The target is ribosomal protein L27 from Hexamitinae, possibly just one domain of it.

Target sequence: MSIFKSNTVCLILQGRHAGKKCVVVEAHDNLVTVVGIASFPRVIRTNMNQKQAERRSKLATFIKVYHAIHLMPTRYSHKQAFSAAVNSKSLKEANLKKAALATVQTKLQEEYIQGSDSWLFKKLPF

Starting binder sequence: PTHDEFIEFLKSNPGLISTKEMGIRFYLFADNNGIEVDWDELKKYKKDKAGSLQFIVDIVRANQ

Computed backbone of the complex, before any changes:
């Protein structure tokens, strides 16, 4: 179960996010903490109000702990580490988790907007 | 995993692996082995596990 190195890109096999991509933050025993992409920004239409346009322009992200059997590690790595913002301590306290989620979203969004070629940002063909 | 090992994994666990999970595993296998896949065709088997399995097996064998 130690094949889940920090920054490894994985595919999620089970649950709400099945089929989506994530990055390993840390692994302990059979539990793997990841940050992932729930949805990519959508096309902005001219008839949208400002609030709708803002929501559709954002990368939606998540932080979750998976059992190792529900992840497939890939040969790909992601350069940006999230271990400073995301750890087991920050996930146990609601305010810390909220701050960690915001940090993850901001960092991944900036990378995506700047045109990162990370495999994490490659959309699934299905 | 080798082509044969991948096929045997999918076949040996009928009912344990959903059609969605088969697709996810096949996506990574295909990416690792440079296999081009008609994903629109595979989608037609969304509610047909046996069809999905056969489609995947046929492609994997054709690219050994």
């Amino acid at each position: 179960m130690s094949i889940f190195k920090s920054n490894t890109v994985c595919l999620i096999l089970q649950g709400r996010h099945a089929g989506k991509k994530c990055v390993v933050v840390e692994a302990h025993d059979n539990l793997v903490t990841v940050v992932g992409i729930a949805s990519f920004p959508r096309v902005i239409r001219t008839n949208m109000n400002q609030k709708q346009a803002e929501r559709r322009s954002k990368l939606a992200t998540f932080i979750k702990v998976y059992h190792a059997i529900h992840l497939m590690p890939t040969r790909y790595s992601h350069k940006q580490a999230f271990s400073a913002a995301v750890n087991s301590k920050s996930l146990k306290e609601a305010n810390l988790k909220k701050a960690a989620l915001a940090t993850v979203q901001t960092k991944l969004q900036e990378e995506y907007i700047q045109g990162s070629d990370s495999w994490l940002f490659k959309k699934l063909p299905f | 995993p080798t082509h044969d090992e991948f096929i045997e994994f999918l076949k040996s666990n009928p009912g344990l692996i959903s059609t969605k999970e088969m697709g996810i595993r096949f996506y990574l296998f295909a990416d690792n082995n440079g296999i081009e896949v008609d994903w629109d065709e595979l989608k037609k088997y969304k509610k047909d596990k046996a069809g999905s399995l056969q489609f995947i097996v046929d492609i994997v064998r054709a690219n050994q």

The structures and binding effects described here may be plausible, but they are computed predictions, not measurements.

The first mutant changes the binder's Glu21 to Asp, Arg25 to Gln and Tyr27 to Glu. Glu21 hydrogen-bonds to the target's Gln14, and Arg25 lies against its Leu13 and Met72. Tyr27 packs among the target's Leu11, Lys21, Trp119, Leu124, Pro125 and Phe126, and hydrogen-bonds to that lysine. The mutant ranks far lower than the starting design, which remains the parent sequence (the best so far). No reliable pose emerges. A carboxylate in the aromatic ring's largely greasy site is a likely problem, though the other substitutions could contribute.

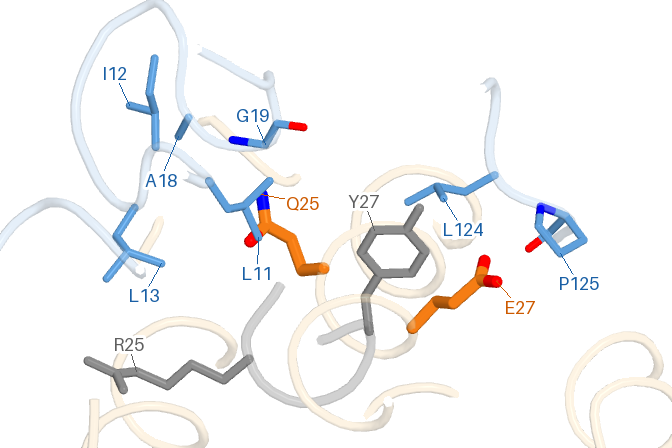
Tyr27 to Glu and Arg25 to Gln near the target's Leu11, Leu13 and Leu124, with old side chains gray, new ones orange and target residues blue. Throughout, dashed lines are the polar contacts of just the one model drawn; the discussion ignores those that don't recur across predictions.

Next come Glu21 to Ile, Leu28 to Tyr and Lys43 to Leu. Glu21 is the partner of the target's Gln14, Leu28 rests on its Met72 and Thr74, and Lys43 leans on its Phe126. The result ranks far lower, and the model cannot place it confidently. Isoleucine cannot make the glutamate's hydrogen bond, and tyrosine may be too large for position 28.

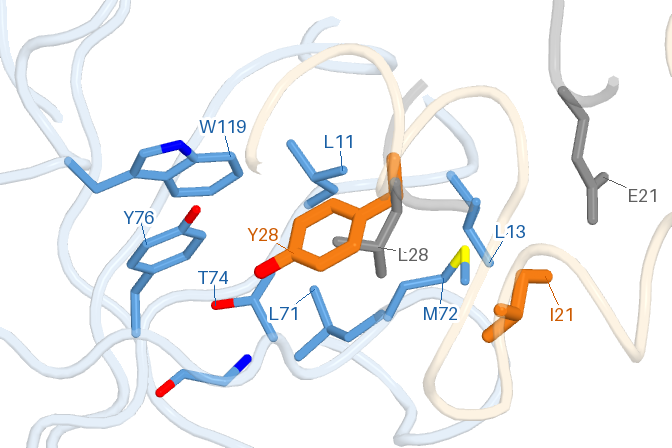
Leu28 to Tyr and Glu21 to Ile, superimposed on the parent's pose, with the target's Leu13, Met72 and Thr74.

Another mutant combines Ile24 to Trp, Leu28 to Val and Trp39 to Tyr. On the target, Ile24 covers Leu11, Leu13, Ala18, Gly19 and Phe126, Leu28 meets Met72 and Thr74, and Trp39 covers Pro125 and Phe126. It ranks far lower. Val28 and Tyr39 keep the old partners, with Val28 adding Leu11, but Trp24 loses Leu11. The binder's hydrogen bonds to the target's Lys21 and Arg75 also disappear, so the bulky tryptophan may be displacing the helix that carries it.

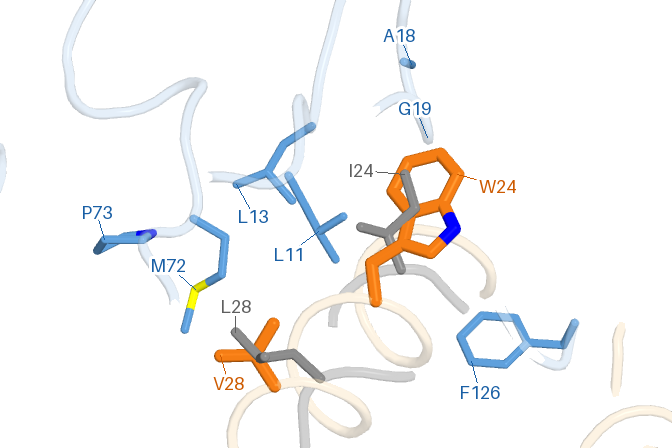
Ile24 to Trp and Leu28 to Val beside the target's Leu11, Leu13 and Met72.

Tyr27 to Trp, on its own, enlarges the ring that sits between the target's Leu11, Lys21, Trp119 and C-terminal residues. This ranks far lower too. Tryptophan keeps the hydrophobic partners and loses Lys21. That modest change hardly explains so large a drop, and I suspect the double ring fits the site poorly.

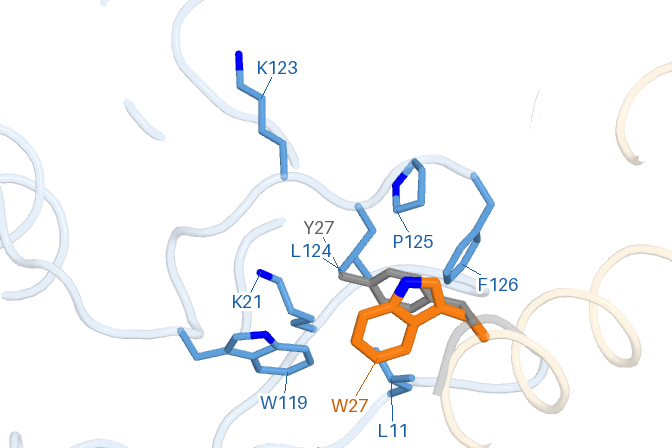
Tyr27 to Trp among the target's Leu11, Lys21, Trp119 and Phe126.

Now take Lys20 to Arg, Tyr27 to Arg and Asp31 to Ser. Lys20 packs on the target's Ala18 and hydrogen-bonds to its backbone, while Tyr27 fills the hydrophobic site. Asp31 forms a salt bridge with the target's Arg75 and both touches and hydrogen-bonds to its Tyr76. The combination ranks far lower, with no trustworthy pose. It probably suffers from putting a charge among nonpolar residues while removing the one that pairs with Arg75.

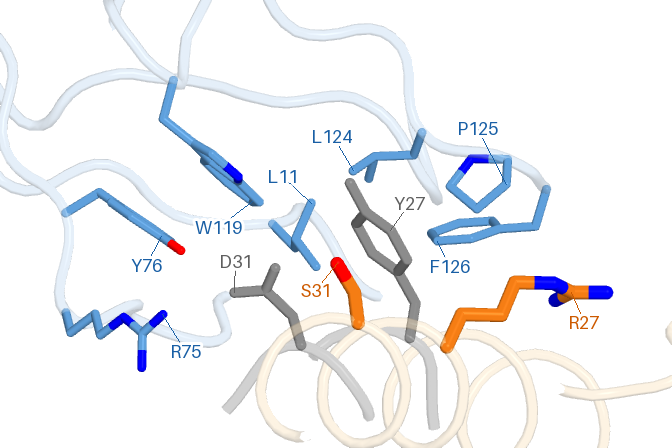
Tyr27 to Arg and Asp31 to Ser with the target's Leu11, Arg75, Tyr76 and Trp119.

Arg25 to Ser, Tyr27 to Phe and Leu28 to Tyr all alter the binder's second helix, where it meets the target's Leu13 and Met72, the site around Trp119, and Thr74. Together they rank far lower and give no dependable complex. Serine gives up arginine's long packing surface, and Tyr28 may crowd its neighbors, but the effects cannot be separated.

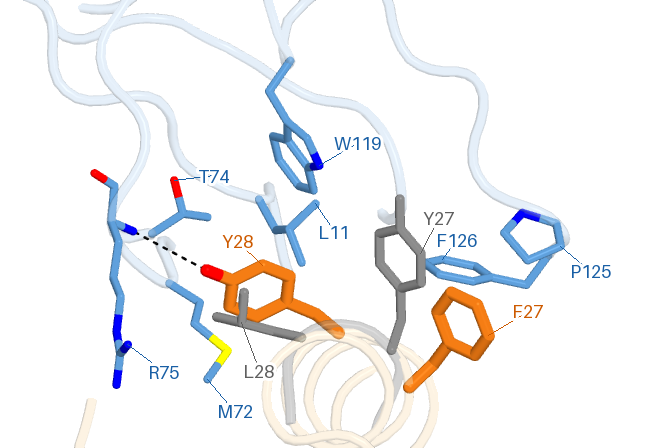
Tyr27 to Phe and Leu28 to Tyr near the target's Leu11, Met72, Thr74 and Trp119.

The following mutant carries Asp31 to Val, Trp39 to Leu and Lys43 to Ile. The aspartate engages the target's Arg75 and Tyr76, and the other two residues, on the binder's third helix, lie against the target's C-terminal end. Again the design ranks far lower, and its placement is uncertain. Valine can form neither a salt bridge nor a side-chain hydrogen bond, making it my main suspect.

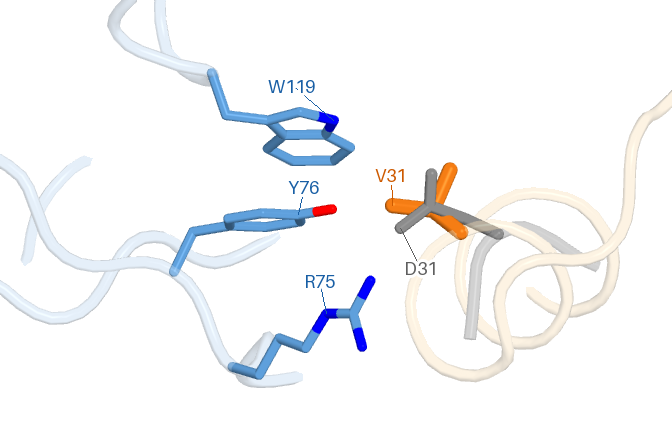
Asp31 to Val beside the target's Arg75, Tyr76 and Trp119.

Trp39 to Met alone replaces the ring covering the target's Pro125 and Phe126. The ranking is about level, so the parent sequence stays. Methionine touches the same residues, and the binder's Lys43 gains a hydrogen bond to the Pro125 backbone. Meanwhile Ile24 loses the target's Ala18, and Tyr27 loses Trp119 and its bond to Lys21. A flexible hydrophobic chain seems sufficient at position 39.

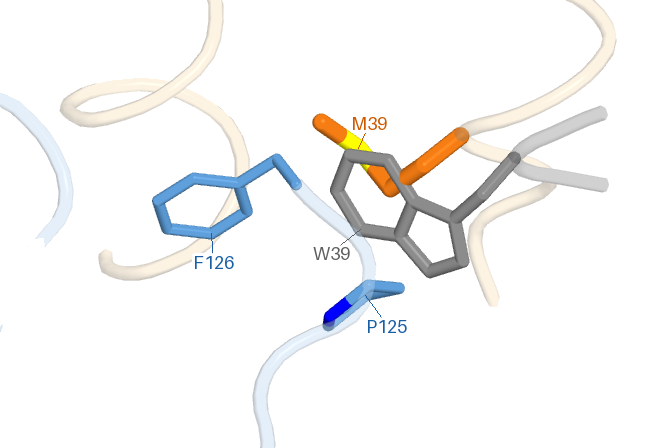
Trp39 to Met against the target's Pro125 and Phe126.

Lys20 to Leu, Arg25 to Glu and Leu28 to Phe change the residues facing the target's Ala18, Leu13, Met72 and Thr74. This mutant ranks lower. Leu20 spreads over the target's Leu13, Ala18, Gly19 and Phe126 but has no backbone bond to Ala18. Glu25 only grazes Met72, Phe28 turns toward Leu11 and Trp119, and the binder's Glu21 lets go of Gln14. The new packing apparently fails to repay what is lost.

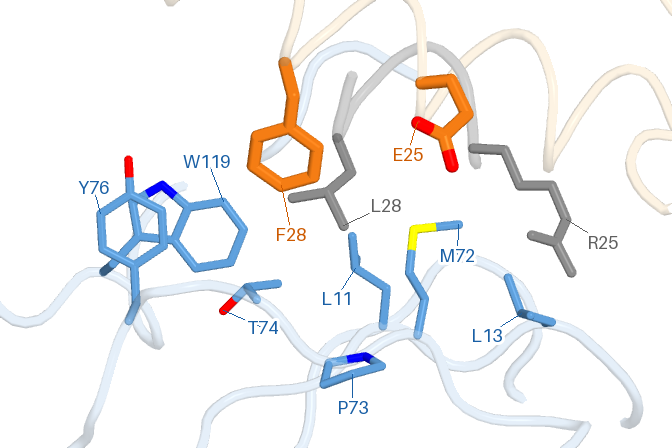
Leu28 to Phe and Arg25 to Glu with the target's Leu11, Leu13, Met72 and Trp119.

Ala30 to Val and Arg61 to Lys, at positions without steady target contact, come with Asp31 to Glu, which lengthens the partner of the target's Arg75 and Tyr76. The trio ranks far lower. Glu31 still hydrogen-bonds to Tyr76, but the salt bridge is gone. Reach may matter as much as charge here, although the other substitutions, still out of contact, could affect the binder's fold.

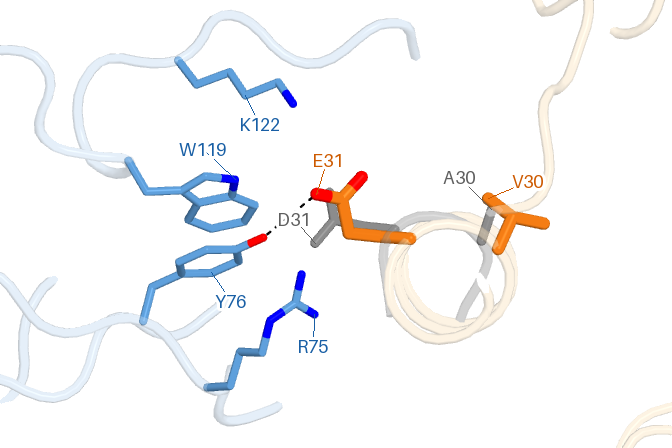
Asp31 to Glu and Ala30 to Val near the target's Arg75, Tyr76 and Trp119.

Tyr27 to Phe, this time alone, removes the hydroxyl from the residue that hydrogen-bonds to the target's Lys21. It ranks higher and becomes the parent sequence. Phenylalanine loses Lys21 but keeps Leu11, Trp119, Leu124, Pro125 and Phe126. The binder's Lys43 trades packing on Phe126 for a bond to the Pro125 backbone, and Ile24 loses Ala18. The contacts don't clearly explain the gain, but they suggest that the ring matters more than the hydroxyl.

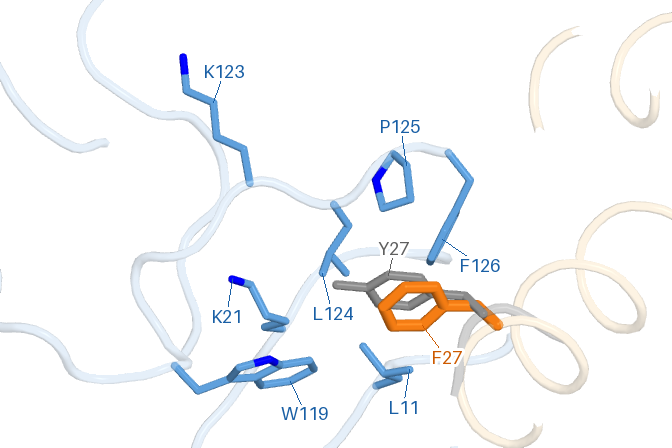
Tyr27 to Phe among the target's Leu11, Lys21, Trp119 and Phe126.

On this Phe27 background come Ile24 to Val, Leu28 to Arg and Asp31 to Val. On the target, Ile24 touches Leu11, Leu13, Gly19 and Phe126, Leu28 touches Met72 and Thr74, and Asp31 holds Arg75 and Tyr76. The mutant ranks far lower, without a convincing pose. Adding a positive charge near Arg75 while deleting its acidic partner is probably costly, and valine offers less surface at position 24.

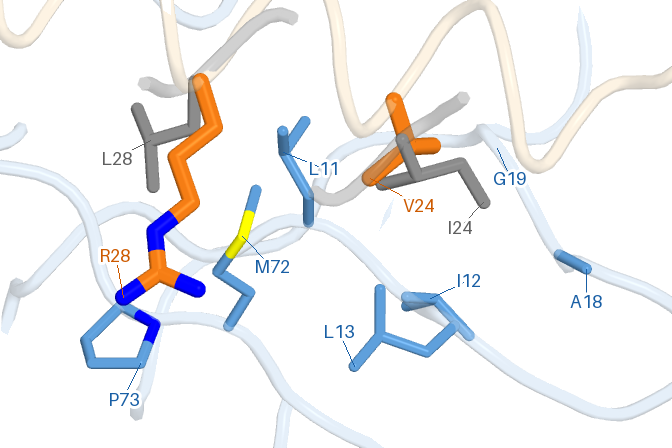
Ile24 to Val and Leu28 to Arg beside the target's Leu11, Leu13 and Met72.

Glu21 to Val, Asp31 to Phe and Asn32 to Tyr replace a set of polar residues. Glu21 contacts the target's Leu13 and Gln14, Asp31 binds its Arg75 and Tyr76, and Asn32 also hydrogen-bonds to Arg75. These substitutions rank far lower, leaving the binding mode unresolved. Large rings are likely poor stand-ins for the short polar groups around the arginine.

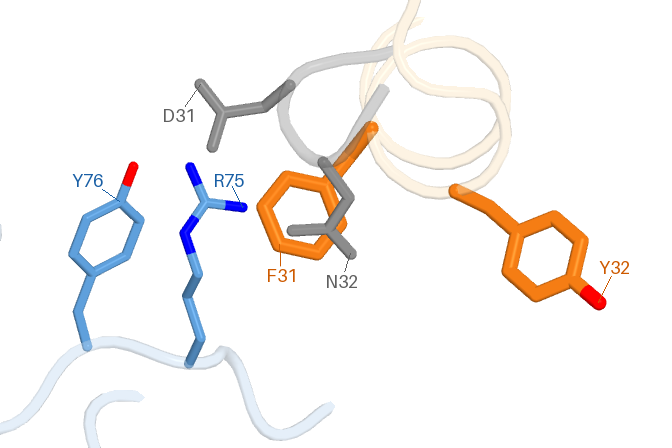
Asp31 to Phe and Asn32 to Tyr facing the target's Arg75 and Tyr76.

Then there is Phe27 to Val with Asn32 to Trp and Trp39 to Phe. The old residues occupy the target's hydrophobic site, bond to its Arg75, and cover its Pro125 and Phe126, respectively. The design ranks lower. Val27 reaches only Phe126, Trp32 packs on Arg75 without the hydrogen bond, and Phe39 shifts to Lys122, Leu124 and Pro125. An underfilled site at position 27 is a plausible cause.

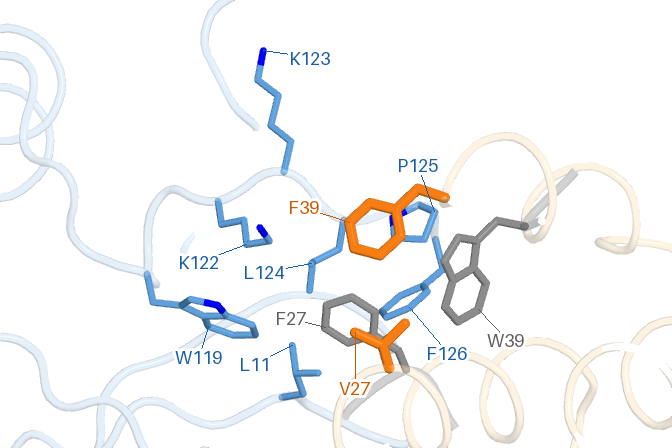
Phe27 to Val and Trp39 to Phe with the target's Trp119, Lys122, Pro125 and Phe126.

Ile24 to Thr is a single substitution over the target's Leu11, Leu13, Gly19 and Phe126. It ranks lower than the parent sequence. Threonine loses Gly19, and the binder's Lys20 moves its backbone hydrogen bond from the target's Ala18 to Phe126. A smaller, more polar side chain presumably covers this nonpolar patch less well.

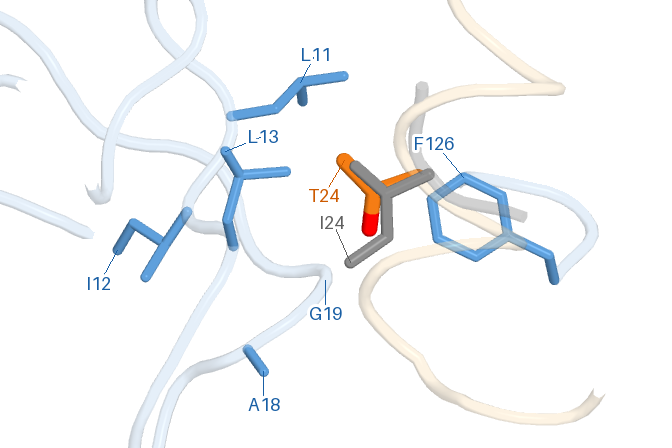
Ile24 to Thr over the target's Leu11, Leu13, Gly19 and Phe126.

Lys20 to His, Glu21 to Met and Leu28 to Glu alter the contacts with the target's Ala18, with its Leu13 and Gln14, and with its Met72 and Thr74. This set ranks far lower, and no pose is predicted with confidence. Both hydrogen bonds at the start of the helix are at risk, and a carboxylate probably suits Met72 poorly.

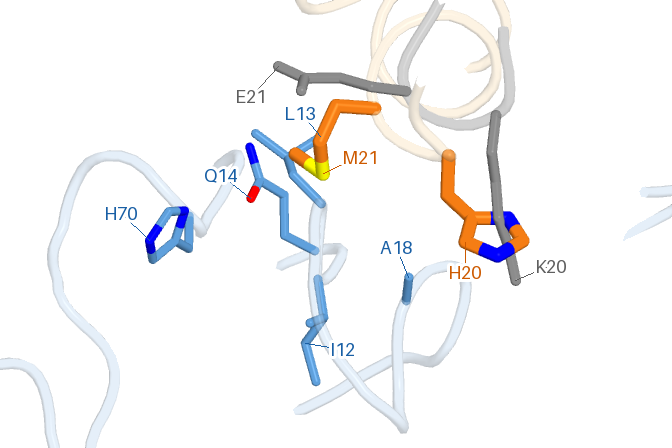
Lys20 to His and Glu21 to Met, superimposed on the parent's pose, near the target's Leu13, Gln14 and Ala18.

Pro14 to Ala and Leu16 to Lys, in the binder's first helix and without steady target contact, are combined with Phe27 to Tyr in the hydrophobic site. The mutant ranks higher and takes over as the parent sequence. Tyr27 regains its packing and hydrogen bond with the target's Lys21, while the binder's Ile24 returns to Ala18 and Lys43 to Phe126. Since tyrosine alone ranks below phenylalanine on the original background, the gain likely involves Ala14, Lys16 or both. Neither makes steady target contact, so they may act through the binder's fold or surface.

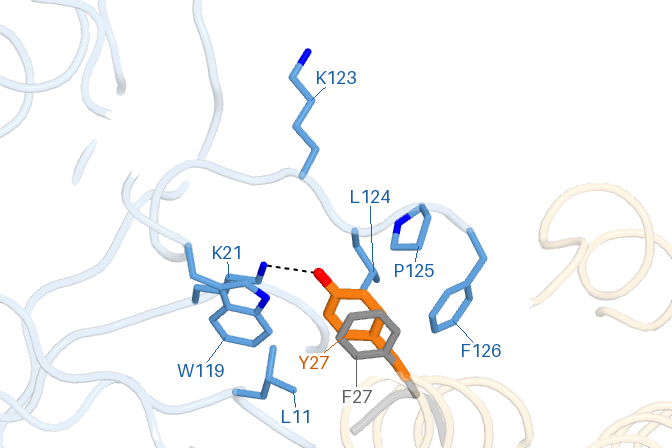
Phe27 to Tyr among the target's Leu11, Lys21, Trp119 and Phe126.

From this parent sequence, Asn32 to Gln adds a methylene to the amide that hydrogen-bonds to the target's Arg75. The substitution ranks far lower. Glutamine barely reaches a contact with Arg75, and the binder's Tyr27 and Ile24 lose the target's Lys21 and Ala18. The chemistry is unchanged, so the longer chain probably puts the amide in the wrong place.

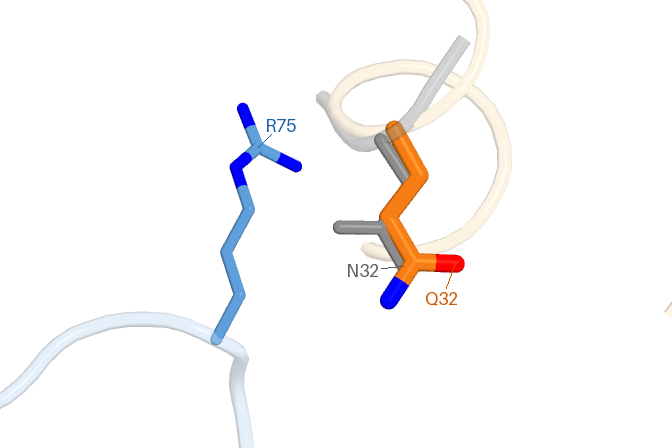
Asn32 to Gln beside the target's Arg75.

Lys20 to Val, Tyr27 to Val and Leu28 to Ile put beta-branched residues where the binder meets the target's Ala18, its hydrophobic site, and its Met72 and Thr74. The outcome ranks far lower. Val20 only brushes the target, and Val27 keeps just Trp119 and Phe126. Ile28 retains its partners and adds Leu11, but the binder's Asn32 loses its bond to Arg75. The valines seem too short, and beta-branching may also weaken the helix.

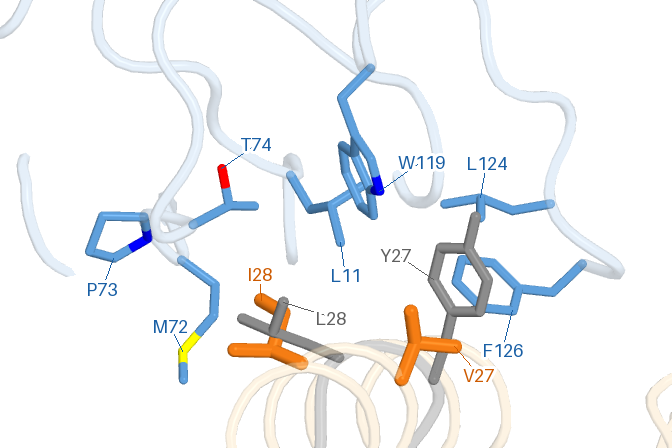
Tyr27 to Val and Leu28 to Ile with the target's Leu11, Met72, Trp119 and Phe126.

The best design overall is the one with Ala14, Lys16 and the restored Tyr27: PTHDEFIEFLKSNAGKISTKEMGIRFYLFADNNGIEVDWDELKKYKKDKAGSLQFIVDIVRANQ

It ranks far higher than the start and has a confidently predicted interface. Because position 27 is back to tyrosine, the only net substitutions are Pro14 to Ala and Leu16 to Lys. That pair accounts for the predicted improvement, though neither is tested alone.

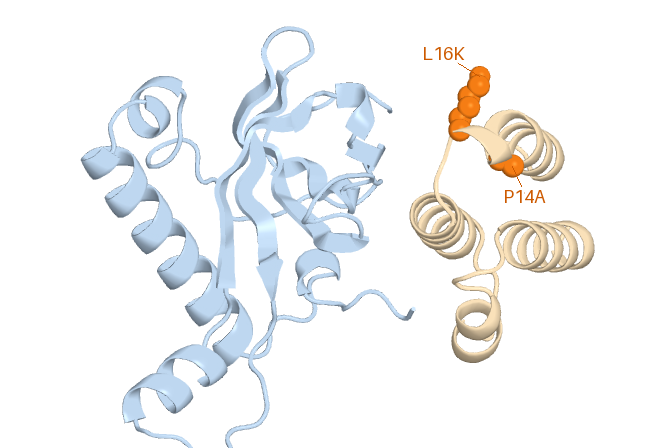
The final complex, target pale blue and binder pale orange, with the side chains of Pro14 to Ala and Leu16 to Lys as orange spheres.

For this target, the predictions favor a binder whose second helix presents a hydrophobic center with polar residues at either end. Position 27 wants a single aromatic ring, Tyr or Phe, against the target's Leu11, Trp119 and Leu124 through Phe126. Tryptophan fares poorly there, as does every mutant with valine or a charge at that position. Position 24 favors Ile over the target's Leu11 and Leu13. Leu28 against Met72 and Thr74 is also worth keeping, although its replacements are only tested in combinations.

At one end of that helix, the predictions favor the binder's short Asp31 and Asn32 facing the target's Arg75, so avoid lengthening them or making them hydrophobic. At the other end, the binder's Lys20, Glu21 and Arg25 are the safest choices for the target's Ala18, Gln14 and Leu13, again on evidence from combined substitutions. On the third helix, position 39 accepts Trp or Met over the target's Pro125 and Phe126, with Lys43 alongside. Beyond preserving these contacts, the predictions favor Ala14 with Lys16, away from the interface.